Q: The target is tRNA 2-thiouridine synthesizing protein A from Bacillales.

Target sequence: MIEIQGQVKIDFVYDAGSASCGELIMNIYLKMKQLEVGQVMEVISYDLSAVEDVPSWCRMQGHTLLHSEQGGLLQTHFFIQKEMK

Starting nanobody, numbered sequentially: QVQLVESGGGSVQAGGSLRLSCAASGYTDSVEAYGWFRQAPGKEREGVAALLPRTGRPYYADSVKGRFTVSLDNAKNTVYLQMNSLKPEDTALYYCAAIETNGFRIFRPSDYAYWGQGTQVTVSA

Structure prediction before any mutation:
């Protein structure tokens, strides 16, 4: 997995822990409200379905998924840039 | 209820190295991140490095990337900051901090709930 090192500032980190499915998506939505346009949230998920759910949510909301990468077991990191609208 | 105690500060000449320690105690299982911050006289407190215990993932301010390394010894609940290639502009009071809140701005001091008392680092030319 190629890491986006030193070229994208991470403004906000959300380690979702046990959150999954609707809870995960709801939490991302609520926390995204705390960001300004252009800022980047790193979401760390341990839910297998997030690999499909988070990219889909980003497309529906109009946010940019800059990158995703695997960390540890079942651990996926999503780097989401907040967009206008 | 997390207590943080920094140590390892001191004086060193430019180009030298120091290793700071932050011993964490109390309800450390709930800590979402440990952060290192610094404050030079007349300046605002700024983030230096941070680490998420669950993932081991480190984060660095641009000014210290490649020179500083943050790490955690889980057995000792101790966070380290290895500072190499030190410069006079690294002179500051260094603080260890912790946050329990889920979702936070990684280098925003106001998001961190627990703070140590700081350890002085002085780098002479």
């Amino acid at each position: 997995m190629i890491e986006i090192q030193g070229q994208v500032k991470i403004d906000f980190v959300y380690d979702a822990g046990s959150a999954s499915c609707g809870e995960l998506i709801m939490n991302i939505y609520l926390k995204m409200k705390q960001l300004e346009v252009g800022q980047v949230m790193e979401v760390i998920s341990y839910d297998l379905s997030a690999v499909e759910d988070v990219p889909s949510w980003c497309r529906m909301q109009g946010h940019t998924l800059l990158h995703s990468e695997q960390g540890g077991l079942l651990q996926t990191h999503f780097f989401i840039q907040k967009e206008m609208k | 209820q997390v207590q943080l105690v920094e140590s390892g500060g001191g004086s060193v000449q430019a180009g030298g190295s120091l290793r700071l320690s932050c011993a964490a105690s109390g309800y450390t299982d709930s800590v979402e991140a440990y952060g290192w911050f610094r404050q030079a006289p007349g300046k605002e407190r700024e983030g230096v490095a941070a680490l998420l215990p669950r993932t081991g993932r480190p984060y660095y301010a641009d000014s210290v990337k490649g020179r500083f390394t943050v790490s955690l010894d889980n057995a000792k609940n101790t966070v380290y900051l290895q500072m190499n290639s030190l410069k006079p502009e690294d002179t500051a009071l260094y603080y260890c901090a912790a946050i329990e809140t889920n979702g936070f701005r990684i280098f925003r001091p106001s998001d961190y709930a627990y703070w140590g008392q700081g350890t002085q680092v002085t780098v002479s030319a």

All structures and outcomes here come from computed predictions, not from measurements of binding.

Quick check on the binder's Gly103 to Asp, in CDR3: predicted gain, loss, or wash?

A: Gain. Glycine only grazes the target, whereas aspartate rests against its Phe12, Tyr14 and Lys31 and forms a salt bridge with that lysine. The charge pairing probably helps, and this candidate becomes the working design.

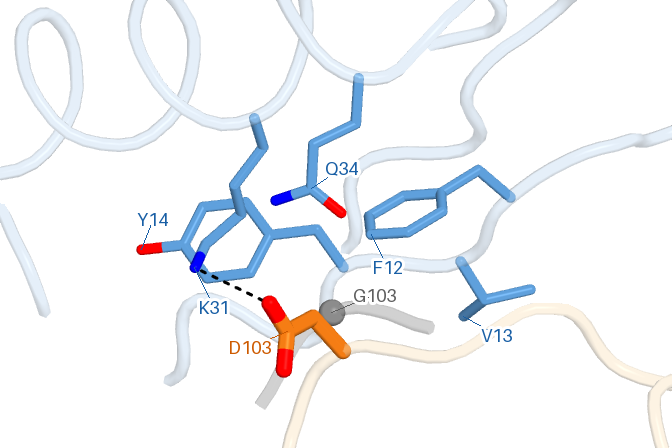
Gly103 to Asp near target Phe12, Tyr14 and Lys31, with the old side chain gray, the new orange and target residues blue. Throughout, dashed lines are the polar contacts of just the one model drawn; the description keeps to bonds found in a majority of the models.

Q: Does Arg54 to Lys, in CDR2, compromise predicted recognition?

A: No, it is essentially unaffected. Lysine keeps the salt bridge to target Asp15 and the contact with Tyr46. It drops arginine's hydrogen bond to Tyr46, which seems dispensable. Arg54 stays.

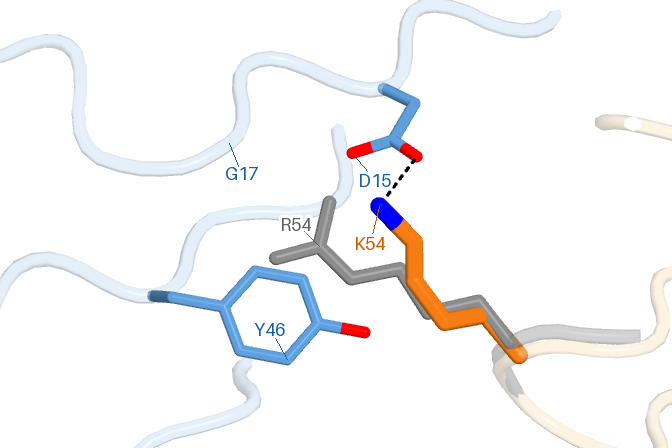
Arg54 to Lys near target Asp15 and Tyr46.

Q: After Tyr59 to Asp in CDR2, plus Asp103 to Asn, is the binder expected to attach better?

A: No, far less well, and no reliable placement emerges. Tyr59 had touched target Ile10 and hydrogen-bonded to Glu42, which an aspartate might repel. Asparagine also lacks the charge that paired with target Lys31. Either mutation could be responsible, and neither is kept.

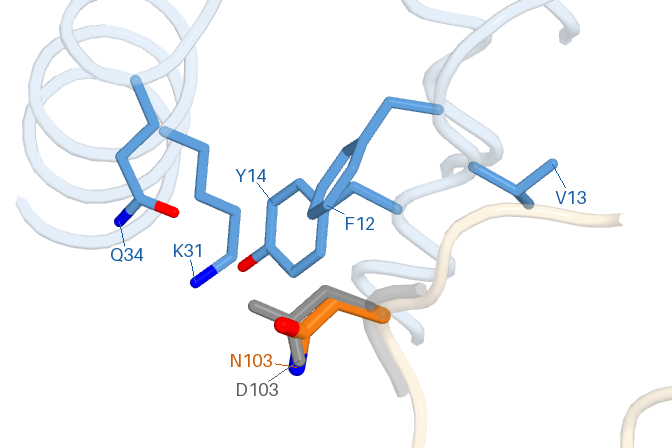
Asp103 to Asn near target Phe12, Tyr14 and Lys31.

Q: Phe104 to Ile, in CDR3: predicted gain, loss, or wash?

A: A large loss. Phenylalanine lies against target Val13, and their backbones are hydrogen-bonded. With isoleucine the complex cannot be modelled with confidence, so the cause is uncertain. Phe104 remains.

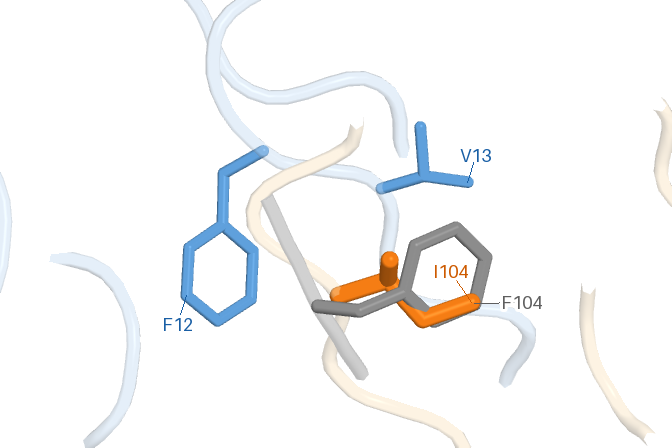
Phe104 to Ile near target Phe12 and Val13.

Q: Does Arg105 to Asn, also in CDR3, hurt modelled recognition?

A: Yes. Arginine leans on target Phe12 and hydrogen-bonds to the backbone of Gln34. Asparagine trades both for a bond to the backbone of Asp11, and is probably too short to cover this patch. The working design stands.

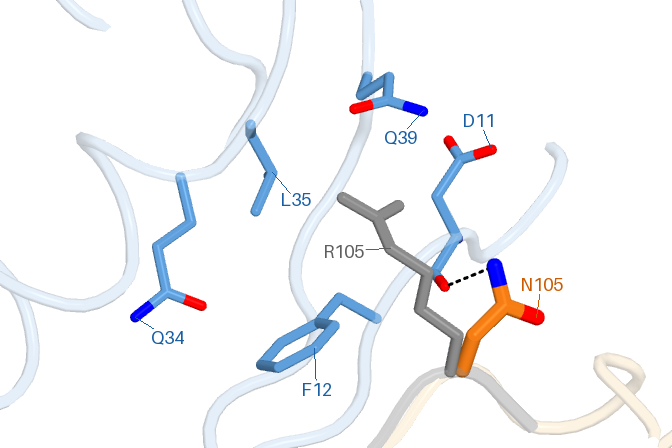
Arg105 to Asn near target Asp11, Phe12 and Gln34.

Q: With Thr55 to Asp in CDR2 and Asn102 to Met in CDR3, is attachment predicted to improve?

A: No, it falls sharply. Threonine sits against target Ile44, Gln75 and His77, while aspartate merely brushes the latter pair. Methionine keeps the backbone pairing with target Asp15 but loses asparagine's side-chain hydrogen bond and packing there. The effects cannot be separated, and both mutations are dropped.

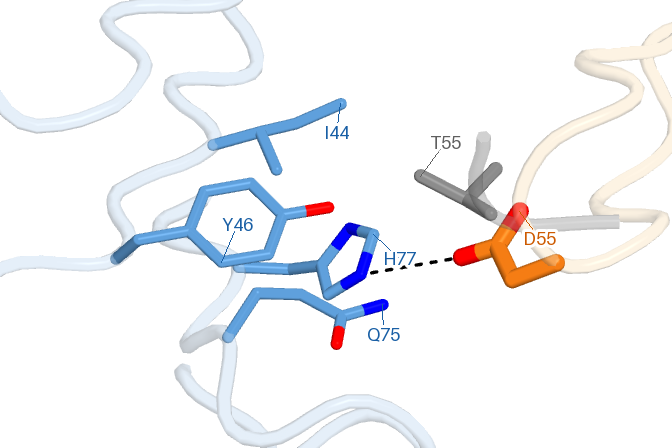
Thr55 to Asp near target Ile44, Gln75 and His77.

Q: Thr55 to Ile, together with Ile106 to Val in CDR3: computed gain, loss, or wash?

A: Gain. Ile55 keeps target Ile44 and exchanges Gln75 and His77 for Leu73, a plausible hydrophobic match. Position 106 hardly touches the target with either side chain, and the binder's Arg57 loses its contacts with target Glu69 and Phe79. This candidate alone cannot apportion credit, and both mutations enter the working design.

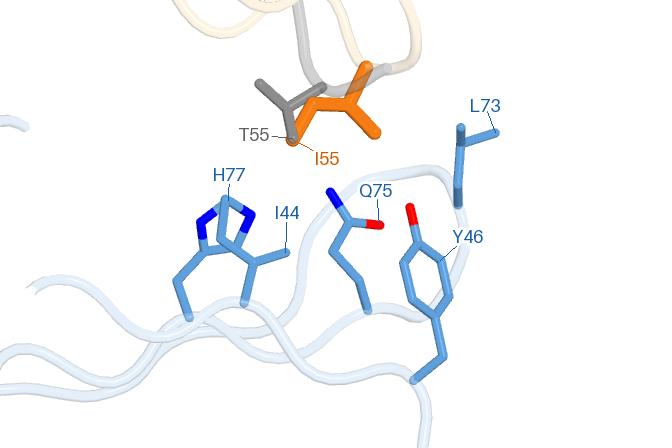
Thr55 to Ile near target Ile44, Leu73, Gln75 and His77.

Q: Do Pro58 to Val in CDR2 and Arg105 to Lys compromise predicted recognition?

A: Yes. Where proline had no lasting contact, valine reaches target Met1 and Glu3 and pairs backbones with Ile2. Lysine keeps target Phe12 but gives up arginine's hydrogen bonds to Gln39 and the Gln34 backbone. Those losses may outweigh the additions, or proline may help shape the loop. Neither mutation is retained.

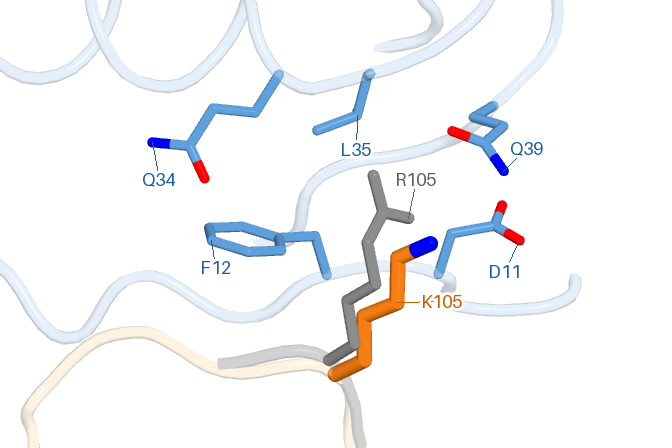
Arg105 to Lys near target Phe12, Gln34 and Gln39.

Q: After Tyr59 to Lys, is the binder expected to hold on better?

A: No, less well. Lysine still touches target Ile10 and Val13, and replaces tyrosine's hydrogen bond to Glu42 with a salt bridge. However, the binder's Arg57 loses its own bridge to Glu42, pairing with Glu69 instead. The new charge may simply displace an existing partner, so Tyr59 stays.

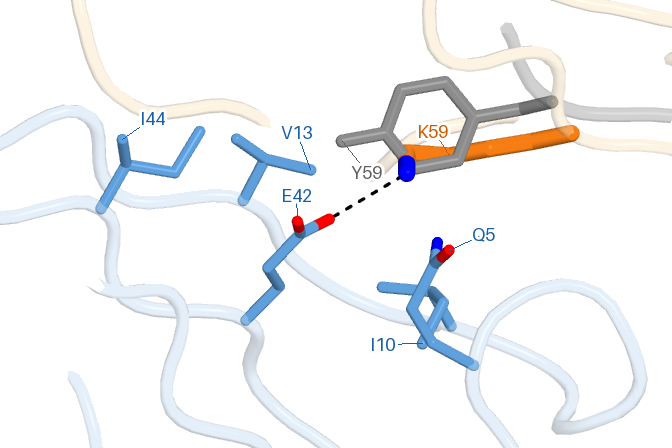
Tyr59 to Lys near target Ile10, Val13 and Glu42.

Q: Glu32 to Lys, in CDR1: predicted gain, loss, or wash?

A: Loss. Glutamate sits against target Asp15 despite their like charges, yet lysine finds no stable contact. The binder's Asn102 also loses its side-chain hold on Asp15, suggesting that Glu32 helps position CDR3. Glutamate is kept.

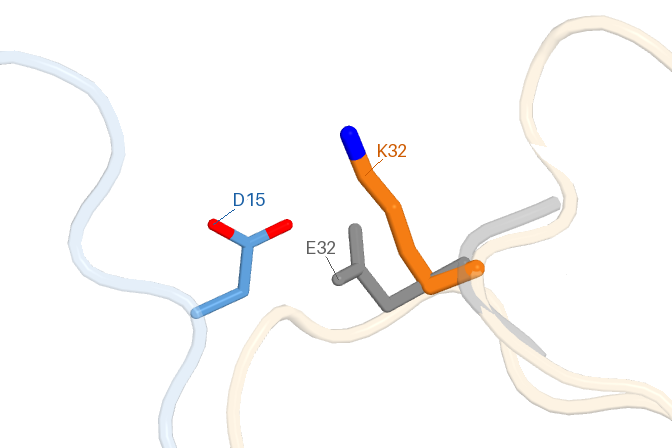
Glu32 to Lys near target Asp15.

Q: Does returning Ile55 to Thr impair modelled recognition?

A: Yes. Threonine regains target Gln75 and His77 but leaves Leu73, and the binder's Arg54 loses its hydrogen bond to Tyr46. With Val106 unchanged, this isolates a benefit of isoleucine, probably from hydrophobic packing. Ile55 stays.

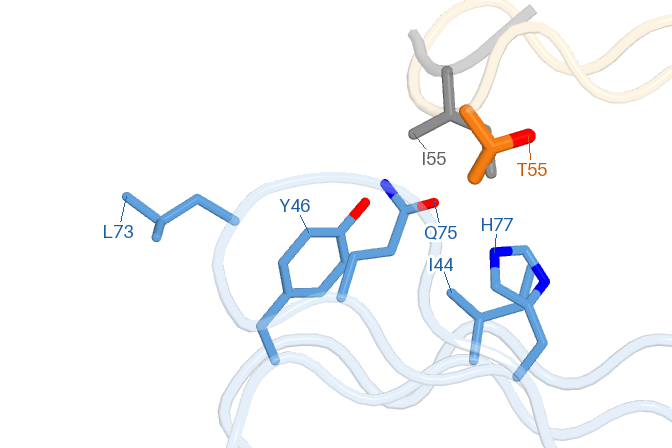
Ile55 to Thr near target Leu73, Gln75 and His77.

Q: In the present working design, does Phe104 to Ile give better predicted attachment?

A: No, much worse. Isoleucine preserves both packing and backbone bonding with target Val13, so its own contacts do not explain the drop. Elsewhere, the binder's Glu32 and Asn102 lose contacts with Asp15, and Ile55 leaves Leu73. The aromatic ring may help seat the loops, and it is retained.

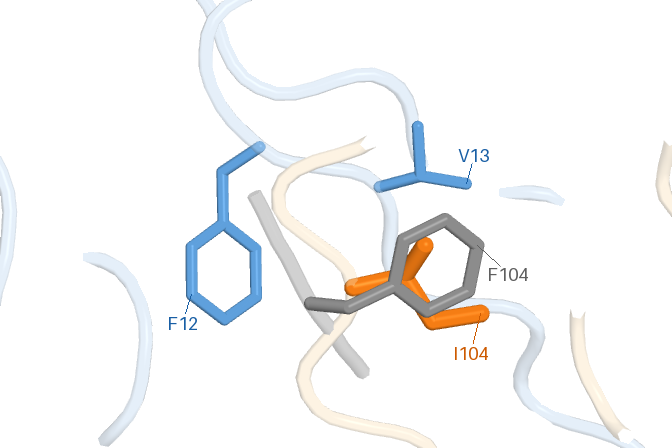
Phe104 to Ile beside target Phe12 and Val13.

Q: Arg54 to Asp: computed gain, loss, or wash?

A: Loss. Arginine's links to target Asp15 and Tyr46 vanish, and neighbouring Ile55 slips off target Ile44 and Leu73. Since lysine is tolerated, this spot seems to favor a long, positive side chain facing Asp15. Arg54 remains.

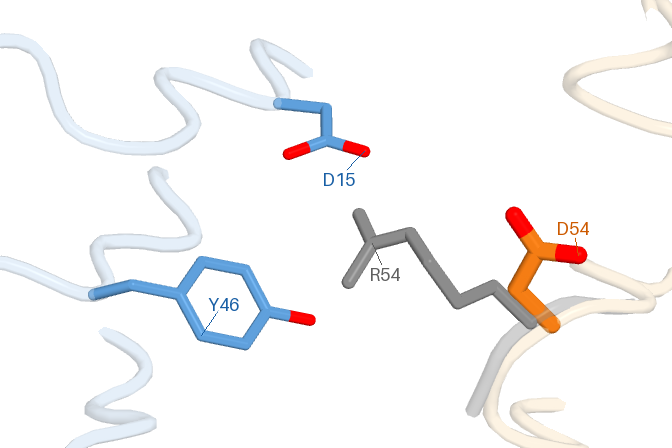
Arg54 to Asp near target Asp15 and Tyr46.

Q: Does Leu52 to Pro, in CDR2, compromise predicted recognition?

A: Yes. Leucine only skims target Val13 and Ile44, and proline makes no consistent contact. Nearby, Ile55 shifts from target Leu73 to Asp15, so proline's rigid backbone may reshape the loop. The mutation is discarded.

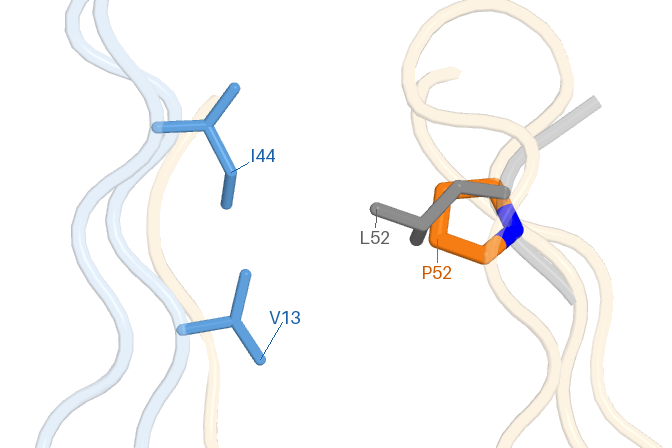
Leu52 to Pro near target Val13 and Ile44.

Q: After Glu32 to Ile and Asn102 to Ser, should the binder attach better in the model?

A: No, less well. Isoleucine removes the like charge beside target Asp15 but scarcely reaches it. Serine keeps the backbone pairing with Asp15 while losing asparagine's side-chain bond and packing. Either change could be the cause, and neither carries forward.

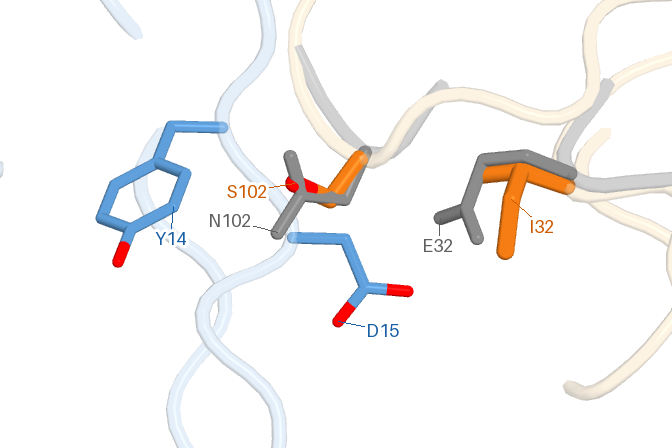
Glu32 to Ile and Asn102 to Ser near target Tyr14 and Asp15.

Q: Arg105 to Trp: predicted gain, loss, or wash?

A: Gain. Arginine's hydrogen bonds to target Gln34 and Gln39 give way to a broad ring lying across Asp11, Phe12, Gln34, Leu35 and Gln39. The binder's Val106 also gains a backbone bond to Asp11, though Ile55 loses Ile44. The wider coverage probably explains the result, and Trp105 joins the working design.

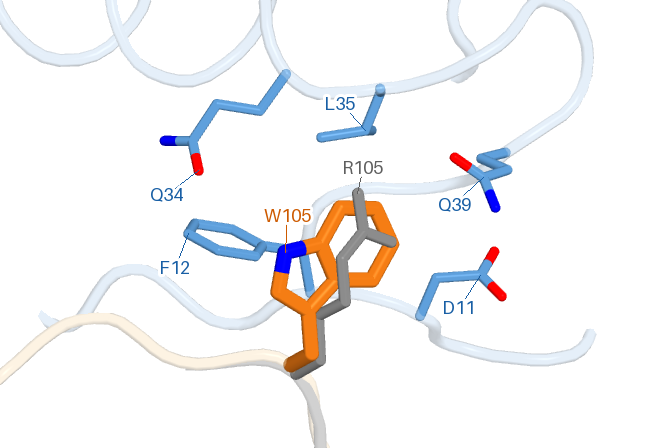
Arg105 to Trp near target Asp11, Phe12, Gln34, Leu35 and Gln39.

Q: Do Asn102 to Asp and Phe104 to Ser harm computed recognition?

A: Yes, severely. The backbone bonds to target Asp15 and Val13 survive, but both side chains lose their packing. Aspartate also cannot donate asparagine's hydrogen bond to the Asp15 backbone. Blame cannot be divided, and both mutations are dropped.

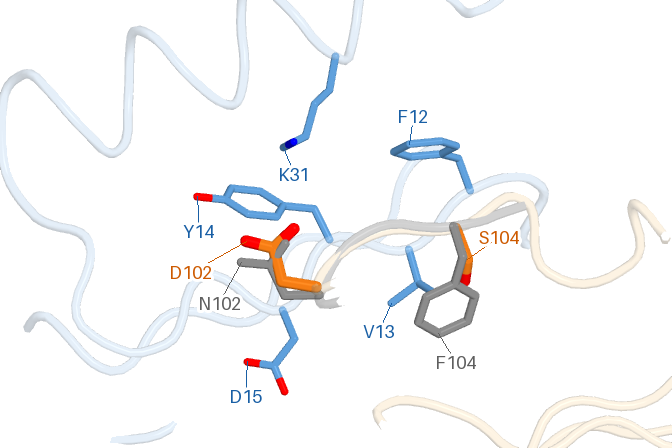
Asn102 to Asp and Phe104 to Ser near target Val13 and Asp15.

Q: After Trp105 to Ile, is the binder predicted to attach better?

A: No, less well. Of the patch tryptophan covers, isoleucine reaches only target Phe12. Being hydrophobic is apparently not enough without the breadth, so Trp105 stays.

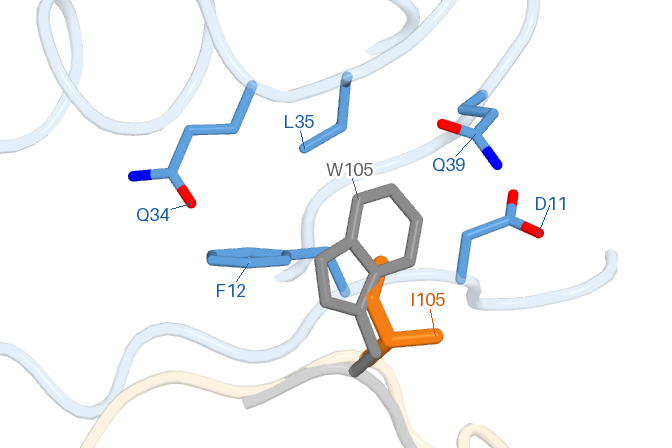
Trp105 to Ile near target Phe12, Gln34, Leu35 and Gln39.

Q: Which design comes out best overall?

A: The one carrying Thr55 to Ile, Gly103 to Asp, Arg105 to Trp and Ile106 to Val. It is predicted to bind far better than the starting nanobody, with a confidently modelled interface.

Final sequence: QVQLVESGGGSVQAGGSLRLSCAASGYTDSVEAYGWFRQAPGKEREGVAALLPRIGRPYYADSVKGRFTVSLDNAKNTVYLQMNSLKPEDTALYYCAAIETNDFWVFRPSDYAYWGQGTQVTVSA

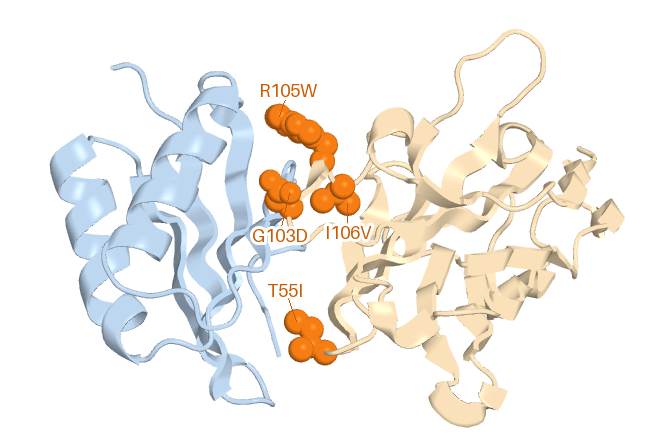
The whole final complex, with the target pale blue, the binder pale orange and side chains that differ from the start as orange spheres.

Q: What does this target want from a binder?

A: The predictions favor a CDR3 whose backbone pairs with the target strand at Asp11, Val13 and Asp15. Along that loop they favor an aspartate at 103 facing target Lys31, phenylalanine at 104 over Val13, and a broad aromatic at 105 spanning Phe12 and Leu35. Asn102 bonds to the Asp15 backbone, though it is never changed alone, and any benefit of Val106 is unproven.

In CDR2, they favor a long positive side chain at 54 for target Asp15, hydrophobic isoleucine at 55 for Leu73, and Tyr59 alongside Arg57 at Glu42.

They disfavor replacing Phe104, shrinking position 105, and placing proline at 52, an acid at 54 or lysine at 59. They also favor keeping Glu32 over a switch to lysine, even though it faces a like charge on the target.